Substitutions in a nanobody designed against a putative 4-carboxymuconolactone decarboxylase

The target is a putative 4-carboxymuconolactone decarboxylase, with the sequence: MADNRSNQIEQTPGLKPVTITNEESMADTKSETQALFDEGLKLRREVLGAEYVDGSLARANDFMMAFQHITTEWCWGYAWGRPGLEKKTRSMLNLAMLTALNRPAEIKLHVKGALNNGVTVEEIKEILLQATVYCGIPAGLDAFKVANQVLEEEGAFKEPQA

The starting binder, a nanobody numbered sequentially along its chain, is: QVQLVESGGGLVQPGGRLRLSCAASGFRDDFLAVQWYRQSPGTERELVAAIVVKVDYTDYGDSVKGRFTISRDNAKTTVYLEMNSLKPEDTATYYCSAMGKTRSYWGRGTQVTVSS

Structure prediction before any mutation:
């Protein structure tokens, strides 16, 4: 006699209902998620710059809140926080992937991030050349244009004065 | 259950000052950010000030920069809005919003009226 109704919470006279307290379960989950967020915020600020990151968080509305949590926790805390690749290497991968996805705005951010992580101008050039060959000339052109603009703005080229 | 309660609103003359408080209860983790908004009848809600709690980064709307200061009490999970040099155009209902993990929480608002 197997009655699956015994798996449902049904109030029977004289029995205390089995209750899992949300506060205890959520407290444990919040503590782990909070630690992931804190590590992610630290890494995000180190790579993309504290002023940019803090300003983005300060102006987030209800709609953007979910994005700020998932990017900070899982992109930055989880993925970037793993010891298996250095931040420099992760920046190099991101430049190639963003080129393949043809994401100029994110390439702009991650060229700055790559410089912060010690990727050299010559390495950025090699990454974009590789991506151009494997992902197509039009995407490579867009990535080179954006990267060149950012590198000029950051003073990354050594040039004689006028 | 997380609750936000604003207080400190009232009637003040131009040039005066007020201090608004936003007290949080029932929350176990720190908020990511706390923001003050204001809204006058017939207008859109306007972001006035924000604090990113974990790093104490503050930002302000252009119309209040230099006159308003957002801060928080580390011991009590209370966020303040110090409003100085108040102008008639600052008259509005002021709302506190706290960005939690899964949602933002909102207070019911406190009225600030600046008039002669």
């Amino acid at each position: 006699m197997a009655d699956n109704r015994s798996n449902q919470i049904e109030q029977t006279p004289g029995l205390k209902p089995v209750t899992i307290t949300n506060e205890e379960s959520m407290a444990d989950t919040k503590s782990e998620t909070q630690a992931l967020f804190d590590e992610g915020l630290k890494l995000r600020r180190e790579v993309l710059g504290a002023e940019y990151v803090d300003g983005s968080l300060a102006r987030a509305n209800d709609f953007m809140m979910a994005f700020q949590h998932i990017t900070t926790e899982w992109c930055w805390g989880y993925a970037w926080g793993r010891p298996g690749l250095e931040k420099k290497t992760r920046s190099m991968l991101n430049l190639a992937m963003l080129t393949a996805l043809n994401r100029p705005a994110e390439i702009k951010l991650h060229v700055k991030g790559a410089l912060n992580n010690g990727v050299t101008v010559e390495e950025i050039k090699e990454i974009l050349l590789q991506a151009t060959v494997y992902c197509g000339i039009p995407a490579g052109l867009d990535a080179f244009k954006v990267a060149n603009q950012v590198l000029e703005e950051e003073g990354a080229f050594k040039e004689p004065q006028a | 259950q997380v609750q936000l309660v604003e207080s400190g609103g009232g009637l003040v003359q131009p040039g005066g000052r007020l201090r608004l408080s936003c007290a949080a209860s029932g929350f176990r983790d720190d908020f990511l950010a706390v923001q003050w908004y204001r809204q006058s009848p017939g207008t859109e809600r306007e972001l006035v000030a924000a604090i990113v709690v974990k790093v104490d980064y503050t930002d302000y709307g252009d119309s209040v920069k230099g006159r308003f200061t957002i801060s928080r009490d580390n011991a009590k999970t209370t966020v303040y809005l110090e409003m100085n040099s108040l102008k008639p155009e600052d008259t509005a209902t002021y709302y506190c919003s706290a960005m939690g993990k899964t949602r933002s929480y909102w207070g019911r608002g406190t009225q600030v009226t600046v008039s002669s």

All structures and effects on binding are computed, not measured, and reflect how a structure prediction model judges the interface.

The V52I variant shows sharply reduced predicted binding. In the starting design, which is the first baseline, Val52 of the binder's CDR2 rests against Leu57 and Ala58 on a target helix. With isoleucine, the binder cannot be placed reliably. The side chain grows by only one carbon, which suggests a snug fit with little room to spare.

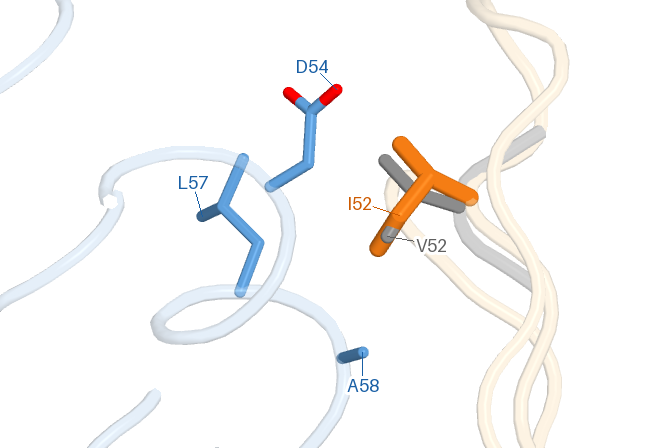
V52I laid onto the earlier pose near target Asp54, Leu57 and Ala58, with the old side chain gray, the new one orange and target residues blue. Each close-up shows one of several predicted models, with close polar atoms joined by dashes; the description keeps to bonds found in a majority of the models.

For D29Y and L32S in CDR1, combined with G100F in CDR3, the computed call is that binding is far down. In the baseline, binder Asp29 touches target Lys30, Leu32 lies against target Phe37 and Leu57, and the Gly100 backbone hydrogen-bonds to target His69. The variant has no dependable pose. Serine would give up a hydrophobic contact and the two rings add bulk, but these effects cannot be separated.

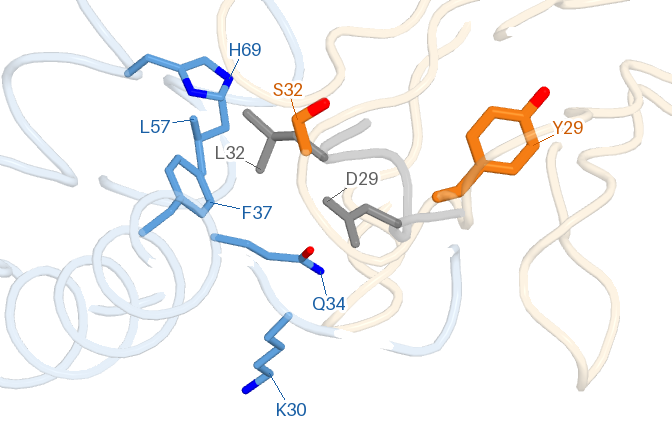
L32S and D29Y with target Lys30, Gln34, Phe37, Leu57 and His69.

Against the target, the Y57R variant is predicted to perform far worse than the baseline. Tyr57, in CDR2, lies across target Asp54, Gly55 and Ala58, and with arginine the binding mode becomes uncertain. Glycine and alanine leave a flat stretch of helix surface, which a ring probably covers better than a flexible, charged chain.

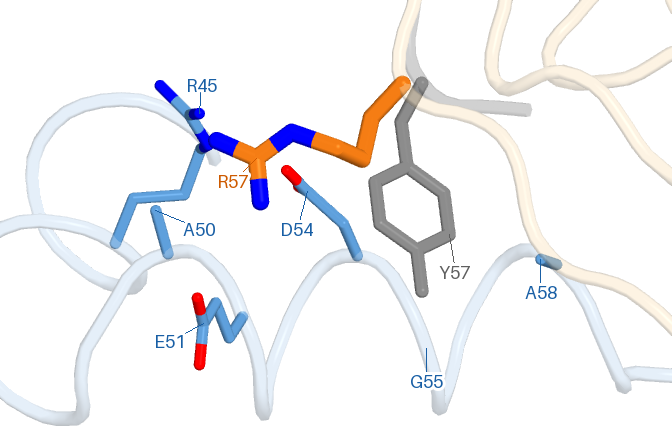
Y57R with target Arg45, Ala50, Glu51, Asp54, Gly55 and Ala58.

The predicted binding verdict for R28N is steady. Neither arginine nor asparagine at this CDR1 position makes a lasting contact with the target, so removing the positive charge appears to matter little.

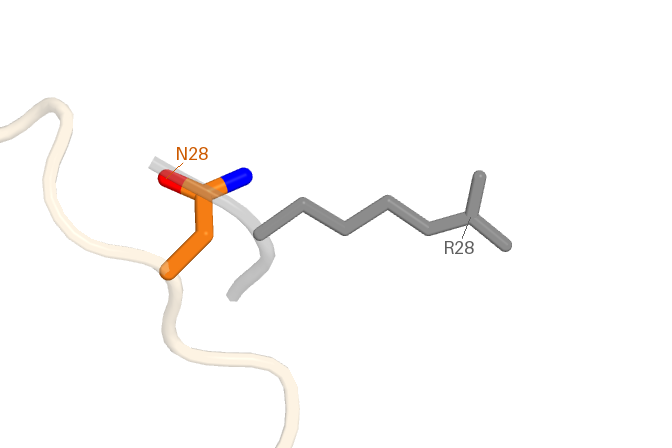
R28N, with the old binder laid onto the new pose and no target residue close enough to draw.

By the model's reckoning, the R28Y variant is about as good a binder as the baseline. Like the arginine it replaces, tyrosine finds no consistent partner on the target. An aromatic ring offers little where there is no surface to bury it against.

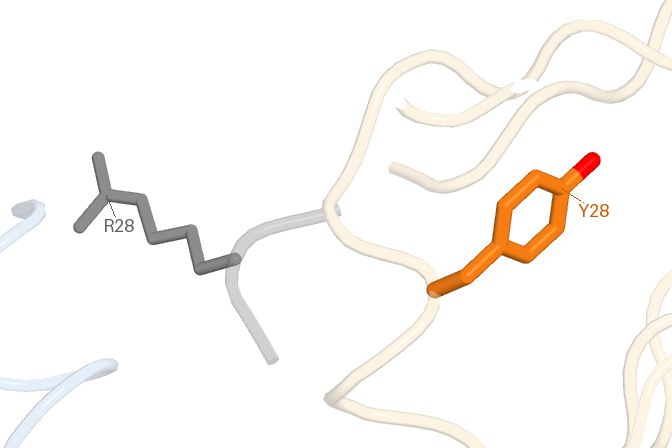
R28Y, with the old binder laid onto the new pose and no target residue within drawing range.

The Y57N variant shows greatly reduced binding in the prediction. The ring that covered target Asp54, Gly55 and Ala58 gives way to a short polar amide, and no trustworthy pose emerges. Because a neutral residue fares as badly as arginine, loss of the ring is a likelier explanation than charge alone.

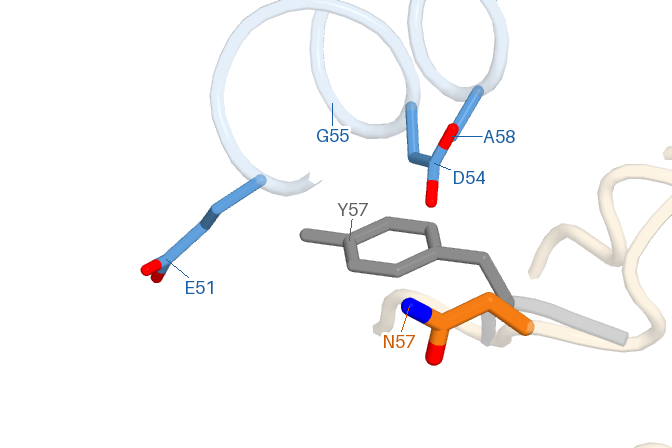
Y57N laid onto the earlier pose near target Glu51, Asp54, Gly55 and Ala58.

The computed call for A33V is that binding is up. Ala33, in CDR1, only grazes target Leu57, whereas valine sits against both Leu57 and Met65. Binder Met99 also gains contact with target Asn61. The added methyl groups plausibly fill spare space beside hydrophobic target side chains. A33V is carried forward into the baseline.

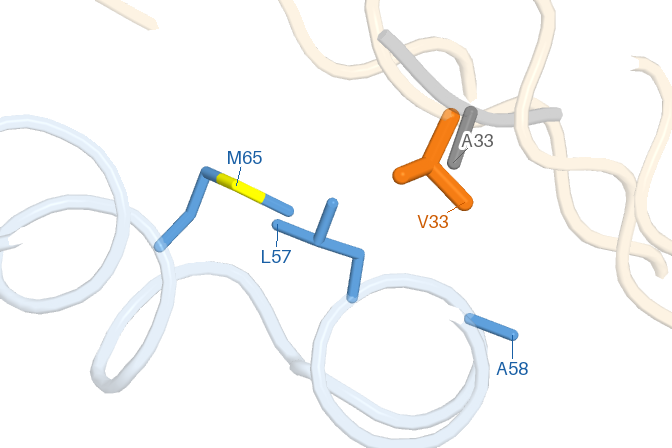
A33V with target Leu57, Ala58 and Met65.

The variant combining V52I, V55K and G100L is predicted to perform far worse than the baseline. Beforehand, binder Val52 contacts target Leu57 and Ala58, Val55 brushes target Leu41, Arg45 and Asp54, and Gly100 bonds through its backbone to target His69. Afterwards, the binder's placement is unresolved. Lysine could be repelled by Arg45, but V52I alone caused a similar drop in the starting design, so this result says little about the other two substitutions.

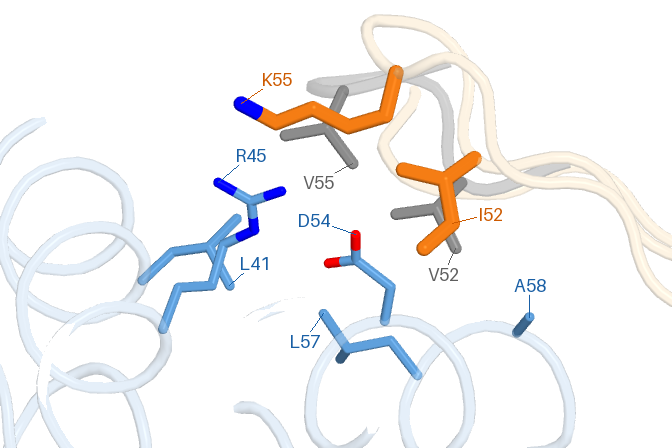
V52I and V55K with target Leu41, Arg45, Asp54, Leu57 and Ala58.

For M99K, the predicted verdict is improved binding. Met99, in CDR3, lies against the target's Ala60, Asn61 and Asp62 loop and helical Met65. Lysine loses the Ala60 contact, keeps the others and adds a salt bridge to Asp62, while binder Trp106 gains a hydrogen bond to the same aspartate. Lysine probably suits the site because its carbon chain can stand in for methionine while its tip pairs with the acid. The gain comes although binder Val33 loses touch with Met65 and binder Tyr60 loses its backbone hydrogen bond to target Arg59. M99K joins the baseline.

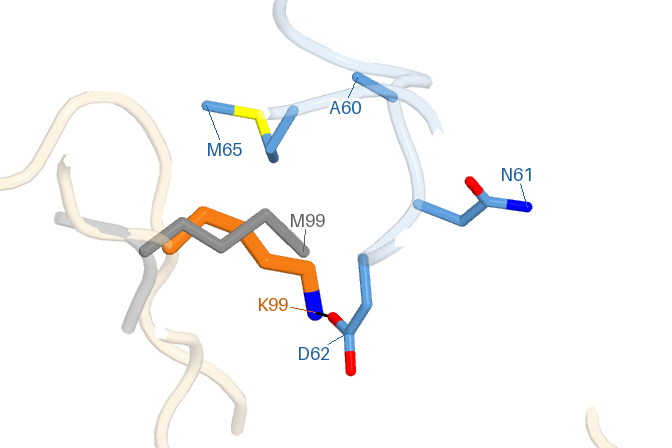
M99K with target Ala60, Asn61, Asp62 and Met65.

By the model's reckoning, Y57R on this baseline gives a weaker binder. This time a pose is obtained: arginine touches target Asp54 and forms a salt bridge with it, but gives up Gly55 and Ala58 and approaches the like-charged target Arg45. Binder Leu32 and Lys101 make new contacts with target His69. These additions apparently do not repay the lost ring and the probable repulsion.

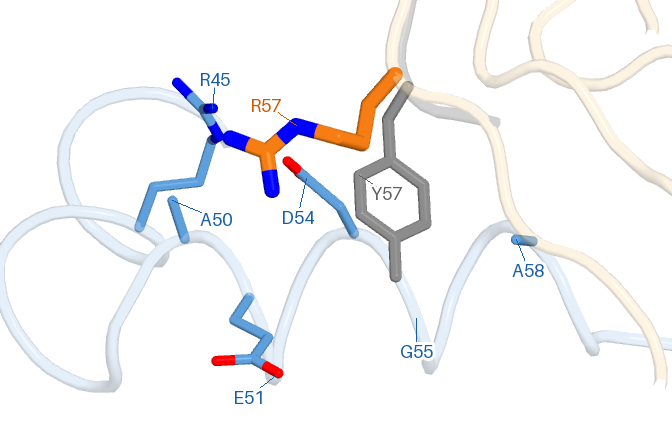
Y57R with target Arg45, Ala50, Glu51, Asp54, Gly55 and Ala58.

The D30E variant shows essentially unchanged predicted binding. Binder Asp30, in CDR1, has no stable contact, while the longer glutamate reaches target Lys30. No salt bridge is seen despite the opposite charges, and this touch seems too peripheral to matter. The baseline keeps aspartate.

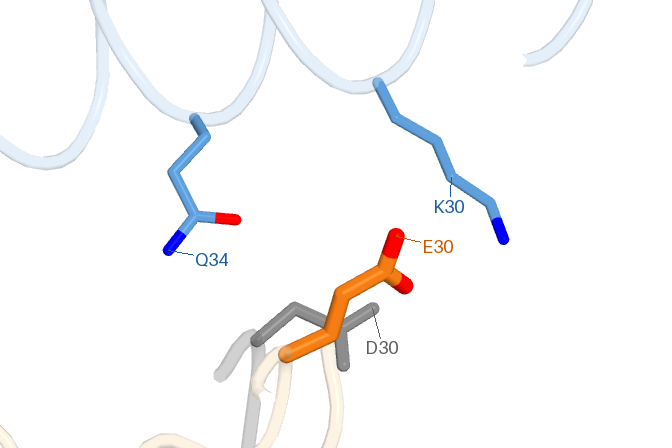
D30E with target Lys30 and Gln34.

For V33D, G100R and K101Y together, the computed call is that binding is steeply down. In the baseline, binder Val33 contacts target Leu57 and Ala58, and the Gly100 backbone bonds to target His69. Binder Lys101 lies against target Thr33 and His69 and forms a salt bridge with Glu73. The variant cannot be positioned with confidence. Burying an aspartate on a hydrophobic patch is a plausible cause, although the CDR3 substitutions may also contribute.

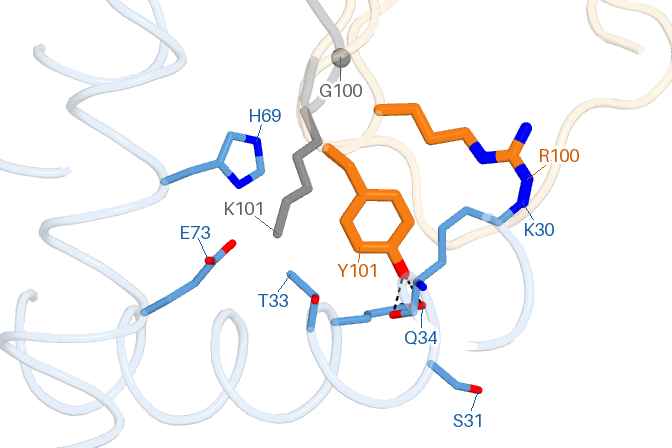
K101Y and G100R with target Lys30, Ser31, Thr33, Gln34, His69 and Glu73.

The Y57F variant is expected to perform on par with the baseline. Phenylalanine covers target Asp54, Gly55 and Ala58 just as tyrosine does. Taken with the arginine and asparagine variants, this suggests that the ring matters and the hydroxyl is dispensable. Tyrosine is retained.

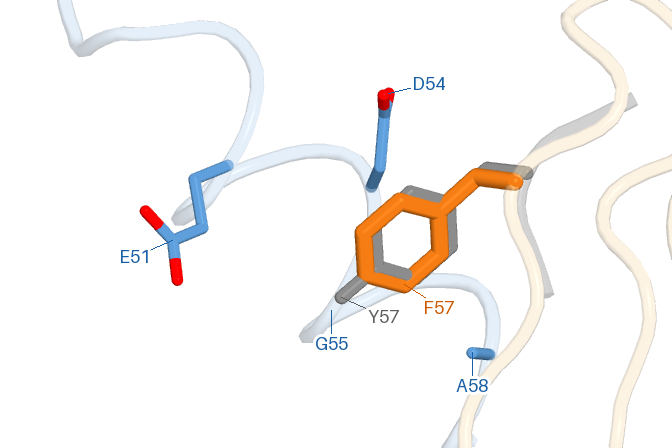
Y57F with target Glu51, Asp54, Gly55 and Ala58.

The modelled verdict for R28E is that binding holds steady. In this baseline, binder Arg28 lies near the like-charged target Lys30. Glutamate removes that pairing but forms no lasting contact of its own. As with asparagine and tyrosine, the position appears to contribute little.

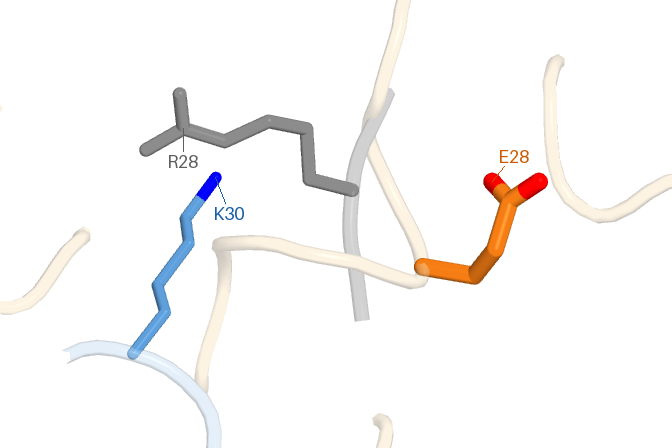
R28E with target Lys30.

By the model's reckoning, the variant with K54D, G100L and K101P is a stronger binder than the baseline. In CDR2, Lys54 formed a salt bridge with target Asp38, and the new aspartate pairs with target Arg45 instead. In CDR3, Leu100 lacks glycine's backbone hydrogen bond to target His69 and only skims Met65. Pro101 gives up lysine's contact with target Thr33 and its salt bridge to Glu73, and nestles against Phe37 and His69. Elsewhere, binder Val52 gains contact with target Asp54, while binder Ser104 no longer lies as closely against target Asp62. The new charge pair and proline's fit against target rings are both plausible benefits, but neither is tested alone. All three substitutions enter the baseline.

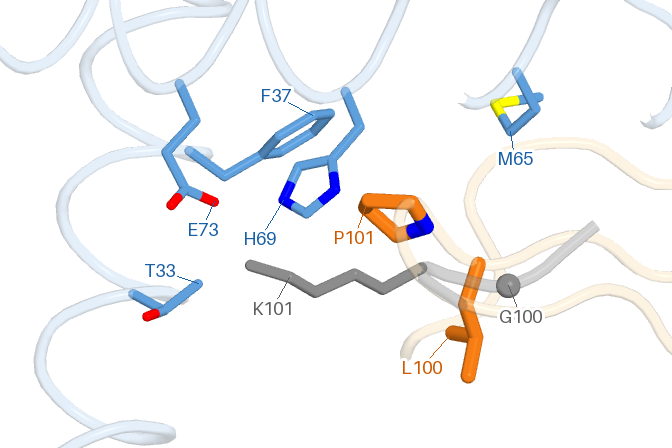
K101P and G100L with target Thr33, Phe37, Met65, His69 and Glu73.

The L100A variant shows predicted binding close to that of the baseline. Leucine and alanine both make only glancing contact with target Met65. Leucine's bulk is therefore unlikely to explain the preceding gain, although it stays in the baseline.

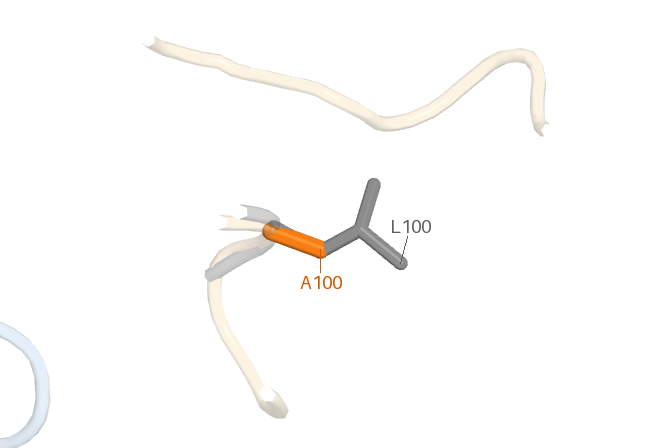
L100A, with no target residue near enough to be drawn.

The computed call for A50L, Y57P and T102N together is that binding is far down. In the baseline, binder Ala50 and Tyr57 both meet target Ala58, with the ring also covering target Asp54 and Gly55, while Thr102 in CDR3 lightly touches target His69. The variant yields no credible pose. Leucine may crowd the helix, and proline removes the ring and could distort CDR2, but no single cause can be assigned.

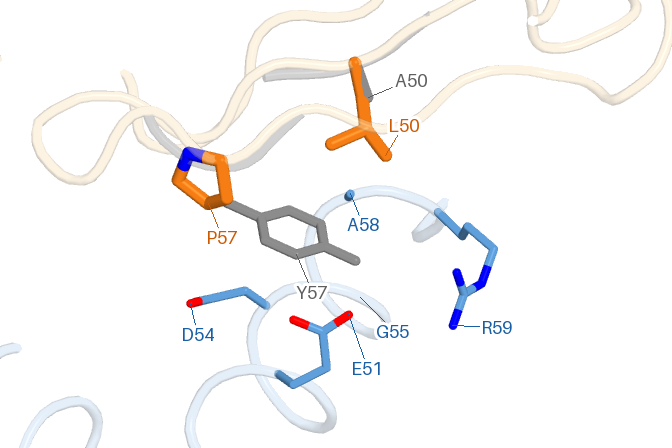
Y57P and A50L laid onto the earlier pose near target Glu51, Asp54, Gly55, Ala58 and Arg59.

Against the target, the Y57D variant is predicted to perform far worse than the baseline. The ring's contacts with target Asp54, Gly55 and Ala58 disappear, and the new carboxylate sits close to that of target Asp54. Repulsion probably compounds the loss of aromatic coverage seen with the other non-aromatic replacements.

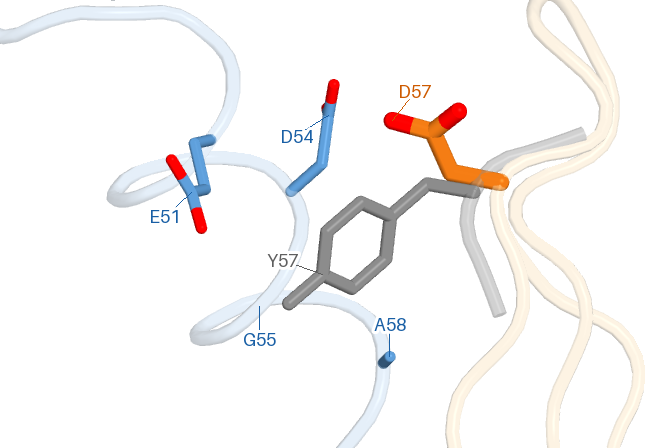
Y57D with target Glu51, Asp54, Gly55 and Ala58.

The best design overall carries A33V, K54D, M99K, G100L and K101P. It is predicted to bind far better than the starting design, with a confidently modelled interface, and its sequence is: QVQLVESGGGLVQPGGRLRLSCAASGFRDDFLVVQWYRQSPGTERELVAAIVVDVDYTDYGDSVKGRFTISRDNAKTTVYLEMNSLKPEDTATYYCSAKLPTRSYWGRGTQVTVSS

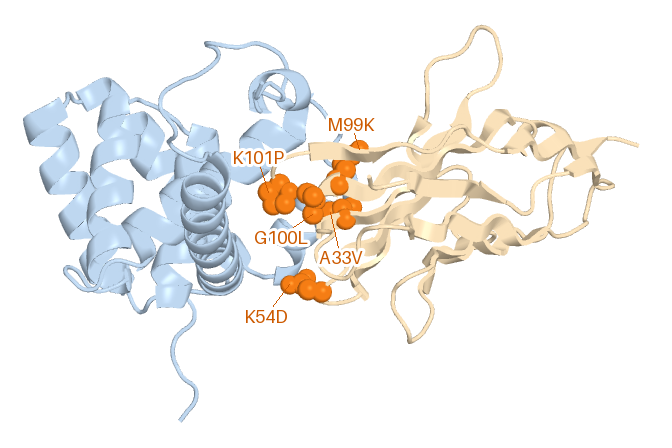
The final complex, with the target pale blue, the binder pale orange and side chains that differ from the start shown as orange spheres.

For this target, the predictions favor close, largely nonpolar coverage of the helix bearing Leu57 and Ala58. The best-supported choices on the binder are an aromatic ring at position 57, either tyrosine or phenylalanine, and valine at both 33 and 52. Binder Leu32 extends this surface to target Phe37, and binder Ala50 meets target Ala58. Binder Gln35 hydrogen-bonds to the backbone of target Ala58 and Ala60, while binder Val55 and Leu47 rest against target Arg45 and Arg59, respectively. These supporting residues are not tested individually.

Around that core, the predictions favor complementary charges. The clearest case is lysine at binder position 99 facing target Asp62, which also accepts hydrogen bonds from binder Ser104 and Trp106. Binder Asp59 pairs with target Arg59 in both the starting and final designs. An aspartate at binder position 54 facing target Arg45, and a proline at 101 against target Phe37 and His69, are favored as part of a combined change. Binder positions 28 and 30 tolerate the replacements tried, and position 100 accepts either leucine or alanine in the final setting.

The predictions disfavor enlarging binder Val52 even to isoleucine, and replacing the ring at 57 with a small polar or charged side chain, even one that gains a salt bridge. Polar residues at binder positions 32 and 33, and extra bulk at 50, also warrant caution, though that evidence comes only from combined substitutions.